Side-chain preferences of a minibinder against an RlpA family protein

The target was a septal ring lytic transglycosylase of the RlpA family from Paenimyroides ceti. Its binding site, formed from loops, helices and strands, combined aromatic side chains with numerous basic ones. All structures and binding outcomes described here were predicted from models of the target–binder complex, and none was measured.

Target sequence: MNLRYNPILLILISFIFIGCKSTQNKSKTSFKSEVFACYYHDKFNGRKTASGAKFSNHKLTAAHKTLAFGTKLRVTNVVNNKSVDVIVNDRGPFSKGLELDLSKKAFMKITDDKKHGRLKVTIEKLN

Starting 75-residue minibinder: SKEELIKEMRKEFEEFKKEFLEKFKKNIEEGDKELLKIFDEFAELVEKFTDEDIKLELIFFMRELAREWHKLKNQ

In silico complex, binder last:
């Protein structure tokens, strides 16, 4: 089906307008021992993060929905126990079931398989 | 075409962004709460698309909204 003539375009417009409305979507999060992380597509390189920084998949950074910019996290892959330290400088992720987006460099330092698109990790705030 | 769809999506996003920033510029606490709800709604929306370029544009929009909101809060 051609996306130009897809009724999904009309649904998209409705969702953008509805985003101005207050809707109930409640999620309570205490300290999580295991969560999922993904990494940024290379098309993000050079774009501004939510903090205003220039994004690079070659730096050690992360996105989180609520943690203050500048927060330092130790992210540990639960499968192989490899860790990487990252600085939160962006908002997100905006995909269901993810707690954290990592720069590609950070992700690849701890991945147990380069073919994995997401990792089960623990997150420790270092301040 | 996909390019025309993305252009229309950008136009709608610009209007949405403007409305959000104007509505909440004098009520930061409510803007913060609403932004988190918007993030969750967009996560559901992104999941409905299979085209990676469309998904990426939606994600770009949300980071742009978050950046503009952060900038407004710190002025």
């Amino acid at each position: 089906m051609n996306l130009r003539y897809n009724p999904i375009l009309l649904i998209l417009i409705s969702f953008i307008f509805i985003g101005c409305k207050s809707t109930q979507n409640k999620s309570k999060t205490s300290f999580k021992s295991e969560v999922f992380a993904c990494y940024y597509h290379d098309k993000f390189n050079g774009r501004k993060t939510a903090s205003g920084a220039k994004f690079s998949n070659h730096k050690l950074t992360a996105a989180h929905k609520t943690l203050a910019f500048g927060t330092k996290l130790r992210v540990t892959n639960v499968v192989n126990n490899k860790s990487v330290d990252v600085i939160v400088n962006d908002r997100g992720p905006f995909s269901k079931g993810l707690e954290l987006d990592l720069s590609k460099k950070a992700f690849m330092k701890i991945t147990d398989d380069k073919k994995h698109g997401r990792l089960k990790v623990t997150i420790e705030k270092l301040n | 075409s996909k390019e025309e769809l993305i252009k229309e999506m950008r136009k709608e996003f610009e209007e949405f962004k403007k409305e959000f920033l104007e509505k909440f510029k004098k009520n930061i606490e409510e803007g913060d709460k609403e932004l988190l709800k918007i993030f969750d709604e967009f996560a559901e929306l992104v999941e409905k698309f299979t085209d990676e370029d469309i998904k990426l544009e939606l994600i770009f929009f949300m980071r742009e909204l978050a950046r503009e909101w952060h900038k407004l809060k710190n002025q």

The starting binder engaged mainly through helices 2 and 3. Its Phe39, Ala43, Ile59 and Met62 surrounded target Phe94, while its Leu56, Ile59 and Phe60 met target Phe44. Nearby, its acidic side chains paired with target lysines, and its Arg63 with target aspartates. Each step introduced mutations into the parent sequence, meaning the best binder design up to that point, and was judged against it.

1. Leu36→Glu underperformed in silico and was discarded. The leucine, in helix 2, had rested against target Thr66, which the glutamate only grazed, and the binder shifted position. A charged group was probably a poor substitute for this nonpolar contact, despite the target lysines nearby.

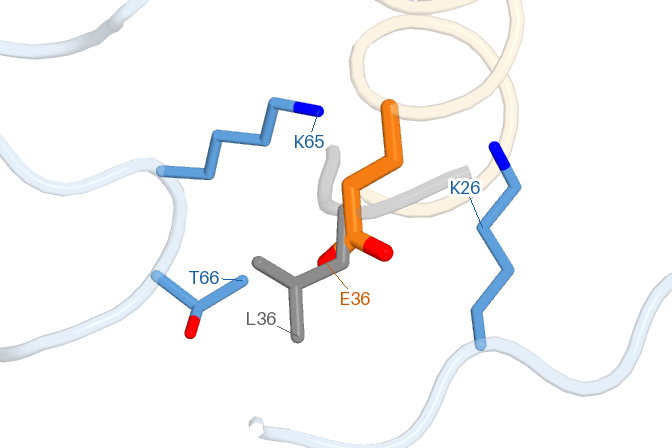
Leu36→Glu beside target Lys65 and Thr66, with the old side chain in gray, the new one in orange and target residues in blue. These views use one predicted model apiece and draw its polar contacts as dashes; the description keeps to bonds found in a majority of the models.

2. Glu19→Tyr with Ala66→Glu was strongly disfavored by the calculation. In the parent sequence, Glu19 of helix 1 had scarcely reached target Cys20, whereas Ala66 of helix 3 lay against target Arg91. The variant could not be placed reliably, so crowding at position 66 remained only a plausible explanation.

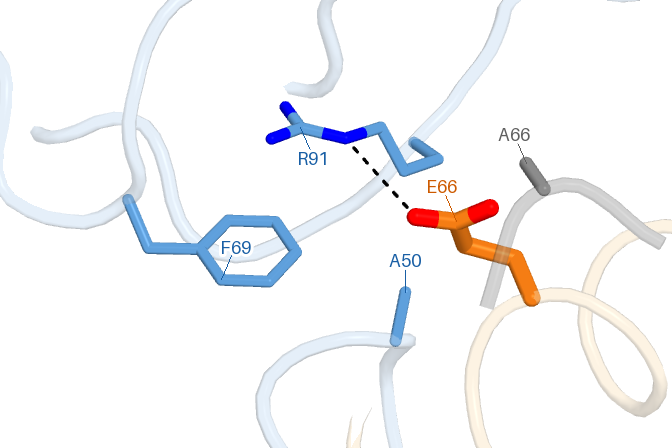
Ala66→Glu with target Ala50, Phe69 and Arg91.

3. Glu44→Asp with Arg63→Lys was expected to enhance affinity, and both mutations were carried forward. Asp44 preserved the salt bridge from helix 2 to target Lys96. In helix 3, Lys63 still lay against target Phe44 and Phe94, paired with target Asp90 and hydrogen-bonded to the target's Arg91 backbone, but gave up target Tyr40 and Asp101. These contacts did not explain the gain.

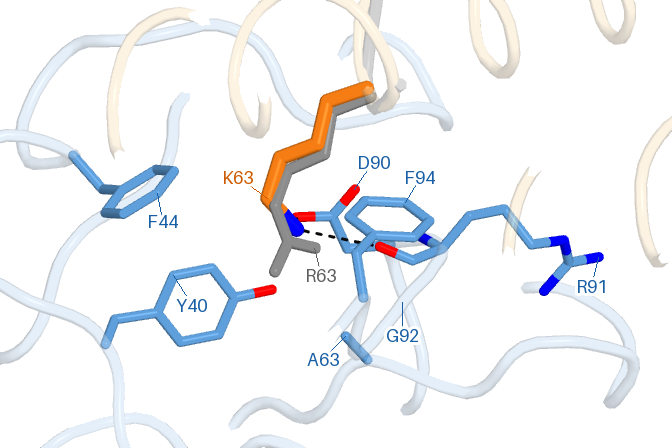
Arg63→Lys among target Tyr40, Phe44, Asp90, Arg91 and Phe94.

4. With Leu36→Met and Arg67→Gln, the modelled interface deteriorated sharply. Met36 retained target Thr66 but not Lys65. Gln67, in helix 3, touched target Ala50 but lacked the arginine's packing and backbone hydrogen bond with target Lys48. The binder also moved, separating its Phe39 from target Arg91, and either mutation could have been responsible.

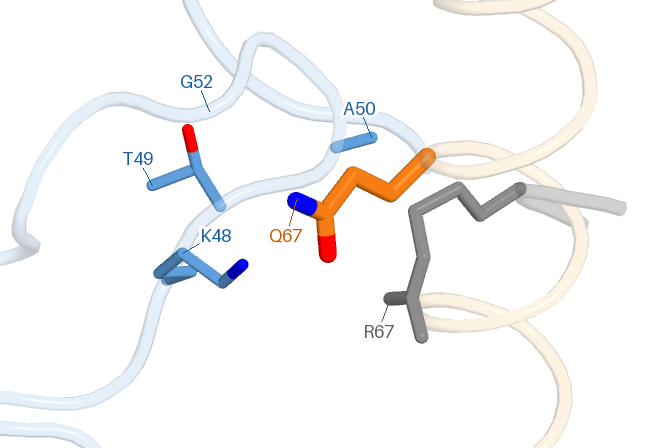
Arg67→Gln near target Lys48, Thr49 and Ala50.

5. Glu47→Asp with Lys63→Tyr was expected to give a much weaker binder. The shorter Asp47, in helix 2, largely withdrew from target Lys96. Tyr63 lay among the target's aromatic rings and hydrogen-bonded to its Asp101, but the salt bridge to target Asp90 and the bond to the target's Arg91 backbone disappeared. This suggested that the pocket preferred a cation to another ring.

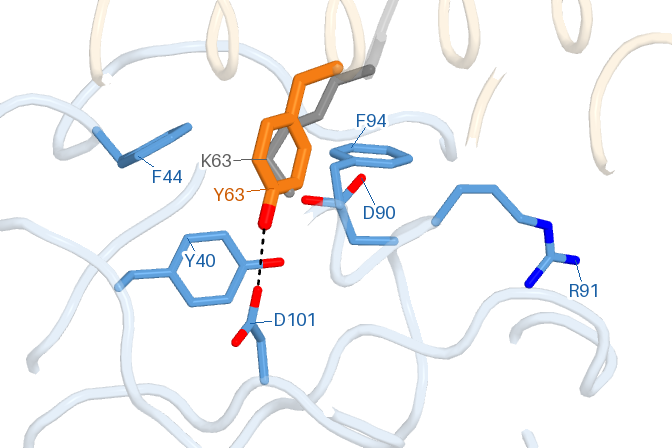
Lys63→Tyr with target Tyr40, Phe44, Asp90, Phe94 and Asp101.

6. The calculation disfavored Leu56→Phe combined with Lys63→Arg. Phe56, in helix 3, stayed against target Lys43 and Phe44 but left His41. Arg63 regained target Tyr40 and Asp101, while binder Arg67 lost its hydrogen bond to the target's Lys48 backbone. Either larger side chain may have fitted less comfortably around target Phe44.

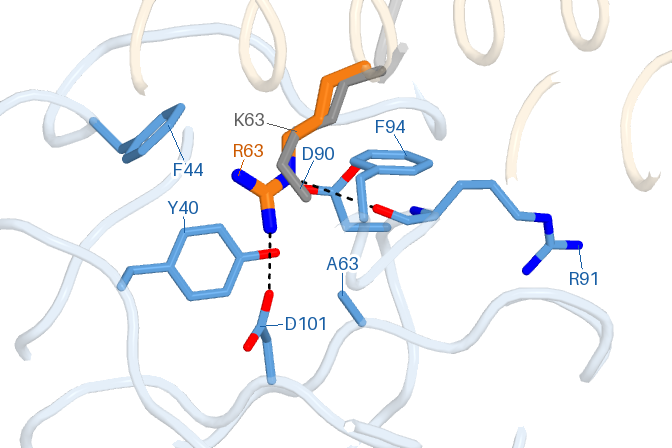
Lys63→Arg with target Tyr40, Phe44, Asp90 and Asp101.

7. Phe39→Gln with Lys63→Arg underperformed by a wide margin in silico. The helix 2 phenylalanine had spanned target Arg91 and Phe94, whereas glutamine reached only the latter. Although Arg63 again paired with target Asp101, the binder shifted, its Ala43 leaving target Phe94 and its Arg67 leaving target Lys48. The larger penalty than in step 6 hinted that the ring at position 39 mattered.

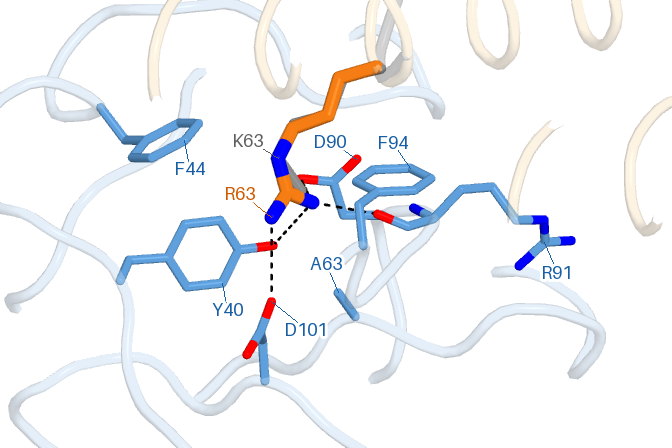
Lys63→Arg beside target Asp90, Arg91, Phe94 and Asp101.

8. Phe39→Tyr with Asp53→Glu left predicted affinity essentially unchanged, and neither was kept. Tyr39 remained on target Phe94 and exchanged target Arg91 for Lys65. Glu53, in helix 3, did not sustain the salt bridge to target Lys43. Unless opposing effects cancelled, another aromatic ring was acceptable and that bridge was dispensable.

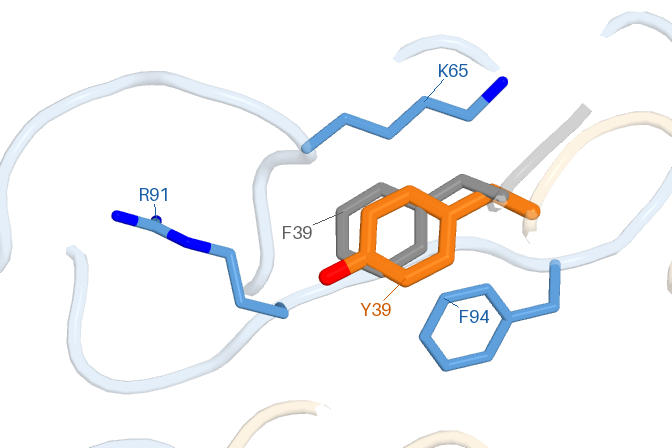
Phe39→Tyr with target Lys65, Arg91 and Phe94.

9. Phe49→Tyr with Lys63→Arg performed about as well in silico as the parent sequence, which was retained. Residue 49, in the loop between helices 2 and 3, moved from target Ile11 to Pro7, and Arg63 bridged target Asp90 and Asp101. The binder settled differently, giving up contacts with target Ile8, Leu12 and Phe15 at no evident net cost.

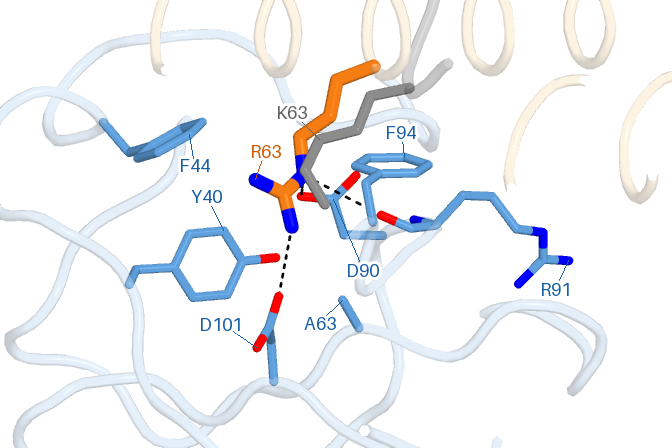
Lys63→Arg among target Tyr40, Phe44, Asp90, Phe94 and Asp101.

10. Phe49→Tyr alone was favored by the calculation and entered the parent sequence. Tyr49 left target Ile11 and only brushed Ile8, so its benefit was probably indirect. As the binder repositioned, some contacts lapsed, but its Phe16 gained target Leu12 and Ile16, and its Glu12 gained target Leu9. Comparison with step 9 isolated position 63, where lysine was preferred in this background despite arginine's additional salt bridge.

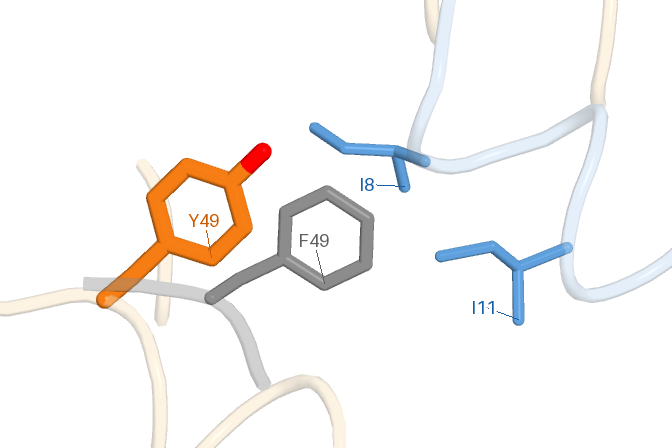
Phe49→Tyr near target Ile8 and Ile11.

11. Phe39→Met with Phe60→Leu was expected to reduce affinity. Met39 still met target Lys65, Arg91 and Phe94, and Leu60, in helix 3, still met target Phe44 and Arg47. Elsewhere, binder Leu36 lost target Lys65 and binder Glu19 lost target Phe17. A flexible methionine may have covered its partners less well than a flat ring, but the two mutations were not separated.

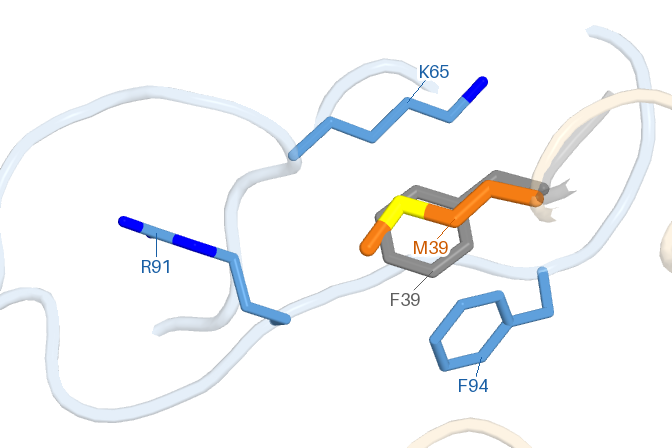
Phe39→Met with target Lys65, Arg91 and Phe94.

12. After Phe39→Val and Asp44→Glu, the modelled interface deteriorated markedly. The short, branched valine no longer reached target Arg91, and neighboring binder Asp40 lost its salt bridge to target Lys65. Because Glu44 maintained the pairing with target Lys96, reduced packing at position 39 seemed the likelier cause.

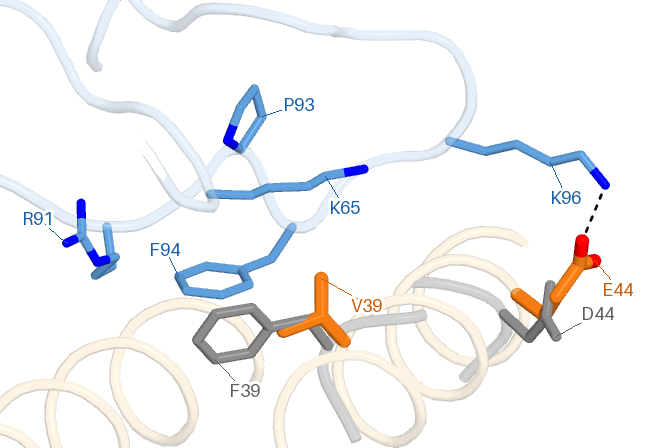
Phe39→Val and Asp44→Glu with target Lys65, Arg91, Phe94 and Lys96.

13. Lys23→Trp with Phe60→Val underperformed in silico. Lys23, in helix 1, had only skimmed target Ile16 and Phe17, and the tryptophan lay instead against target Asn2. Val60 retained target Phe44 and Arg47, but the binder shifted and its Phe16 moved off target Ile16. Either this rearrangement or valine's smaller surface could have accounted for the decline.

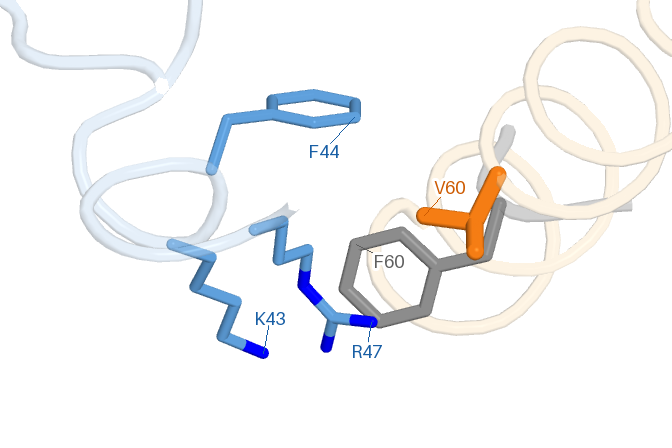
Phe60→Val beside target Lys43, Phe44 and Arg47.

14. With Leu56→Ile and Ile59→Met, the modelled interface improved, and both were adopted. These helix 3 positions kept their partners: target His41, Lys43 and Phe44 for Ile56, and target Phe44 and Phe94 for Met59. Binder Glu57 also gained a salt bridge to target Arg47. The reshaped aliphatic pair may have seated the helix better against the aromatic patch.

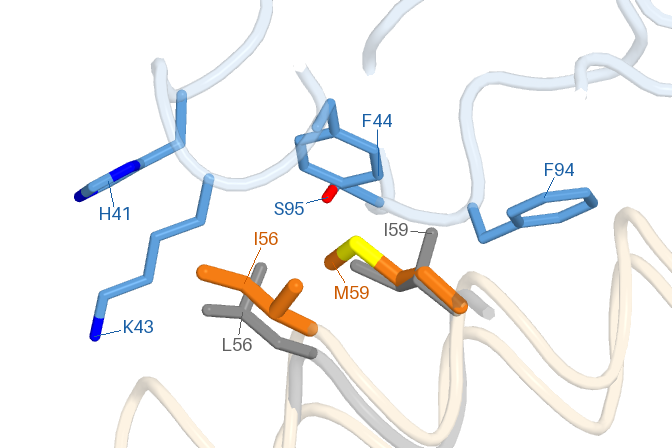
Leu56→Ile and Ile59→Met with target His41, Lys43, Phe44 and Phe94.

15. The calculation was largely indifferent to Glu34→Tyr with Asp44→Lys, and the parent sequence stood. Where Glu34 of helix 2 had made only glancing contact, tyrosine lay against target Phe15, Ile16 and Gly19 and hydrogen-bonded to the backbone there. Lys44 lost the salt bridge to target Lys96, as expected for like charges. A gain and a loss may have offset each other.

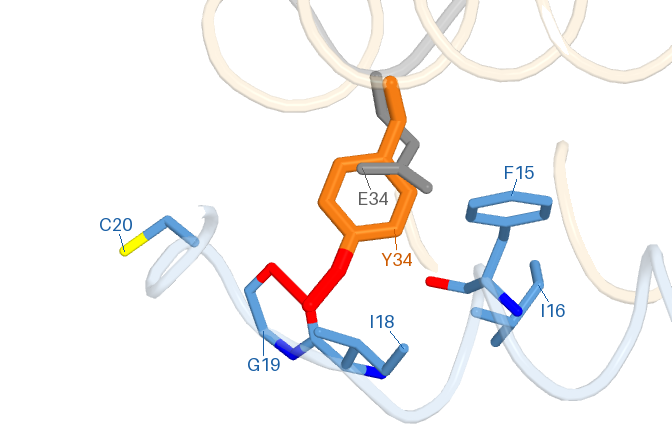
Glu34→Tyr near target Phe15, Ile16 and Gly19.

16. Ile38→Val made no appreciable difference in silico and was not retained. This helix 2 isoleucine had lain at the fringe of target Leu12 and Phe15, and valine kept only a faint contact with the former. The deleted carbon had presumably contributed little.

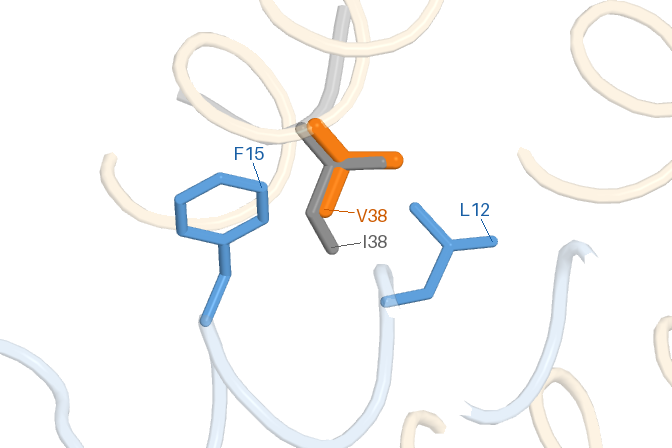
Ile38→Val with target Leu12 and Phe15.

17. Met9→Leu with Phe60→Leu was expected to give a stronger binder, and both were carried forward. Leu9, in helix 1, remained on target Ile8, and Leu60 on target Phe44 and Arg47, so the contacts offered no clear explanation. Since Leu60 had also appeared in step 11, the result pointed tentatively to Met39 as the liability there.

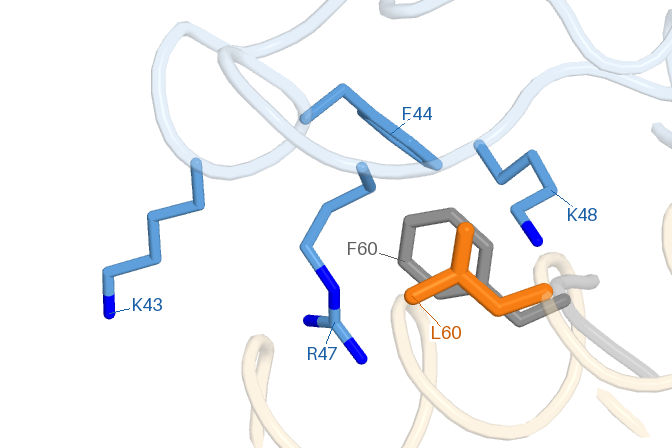
Phe60→Leu beside target Phe44 and Arg47.

18. Ile56→Tyr was expected to reduce affinity greatly. Tyrosine formed hydrogen bonds to target Arg47 and the target's Lys43 backbone, but lost target His41. The binder was displaced, and its Glu12, Phe16 and Ile38 parted from target Asn6, Leu12 and Phe15, respectively. Together with Phe56 in step 6, this suggested that an aromatic ring was too bulky here.

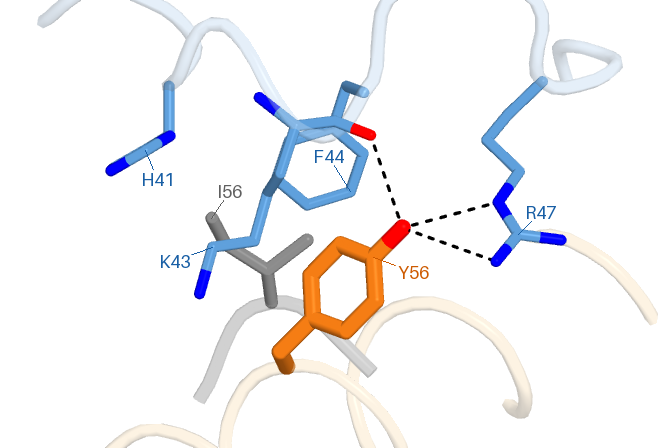
Ile56→Tyr among target His41, Lys43, Phe44 and Arg47.

19. Phe16→Leu with Ala43→Phe was disfavored by the calculation. In helix 1, Leu16 kept target Leu12 but exchanged target Phe15 for Ile11. In helix 2, Phe43 met the same target residues as alanine had, namely Phe94, Ser95 and Lys96, while binder Phe39 lost target Lys65. Crowding at position 43 and the missing ring at position 16 were both plausible causes.

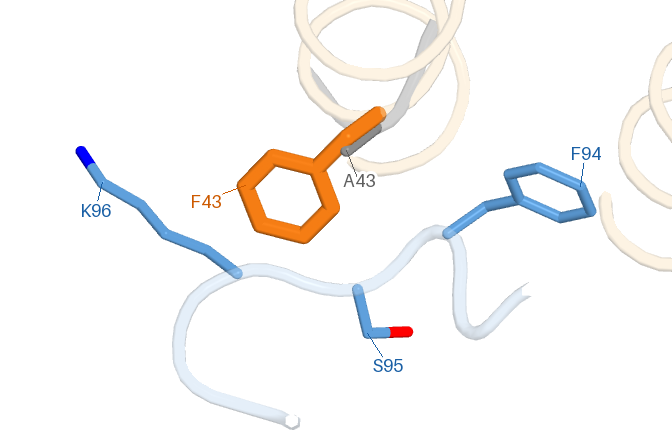
Ala43→Phe with target Phe94, Ser95 and Lys96.

The best design overall emerged from step 17. It far outperformed the starting binder in silico, had a confidently predicted interface, and carried Met9→Leu, Glu44→Asp, Phe49→Tyr, Leu56→Ile, Ile59→Met, Phe60→Leu and Arg63→Lys.

Final sequence: SKEELIKELRKEFEEFKKEFLEKFKKNIEEGDKELLKIFDEFADLVEKYTDEDIKIELMLFMKELAREWHKLKNQ

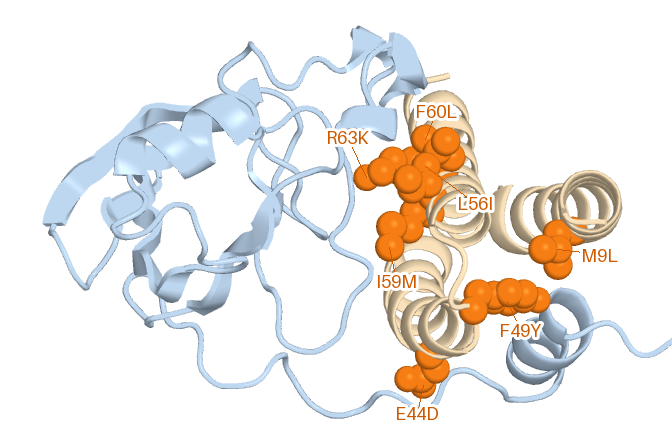
The whole final complex, with the target in pale blue, the binder in pale orange and side chains that differ from the start as orange spheres.

Taken together, the predictions favored a binder that covered target Phe44 and Phe94 with closely fitted nonpolar side chains: an aromatic ring at position 39, aliphatic residues at 56, 59 and 60, and Met62 alongside. At binder position 63 they favored lysine, whose hydrocarbon stem could lie against both rings while its charge paired with target Asp90. Around this core, binder Asp40, Asp44, Asp53 and Glu57 complemented target Lys65, Lys96, Lys43 and Arg47, although not every bridge appeared essential. The preferred binder also kept Leu36 against target Thr66, Arg67 along target Lys48, and alanines at 43 and 66. Its Leu9 and Phe16 met the target's hydrophobic N-terminal helix, and its Tyr49 seemed to help indirectly.

The calculations argued most directly against glutamate at binder position 36, tyrosine at 56 and arginine in place of lysine at 63. On the weaker evidence of paired mutations, they also disfavored a nonaromatic residue at 39, loss of the positive charge at 63 or 67, and larger side chains at 43 or 66. Additional hydrogen bonds or salt bridges did not by themselves ensure higher predicted affinity.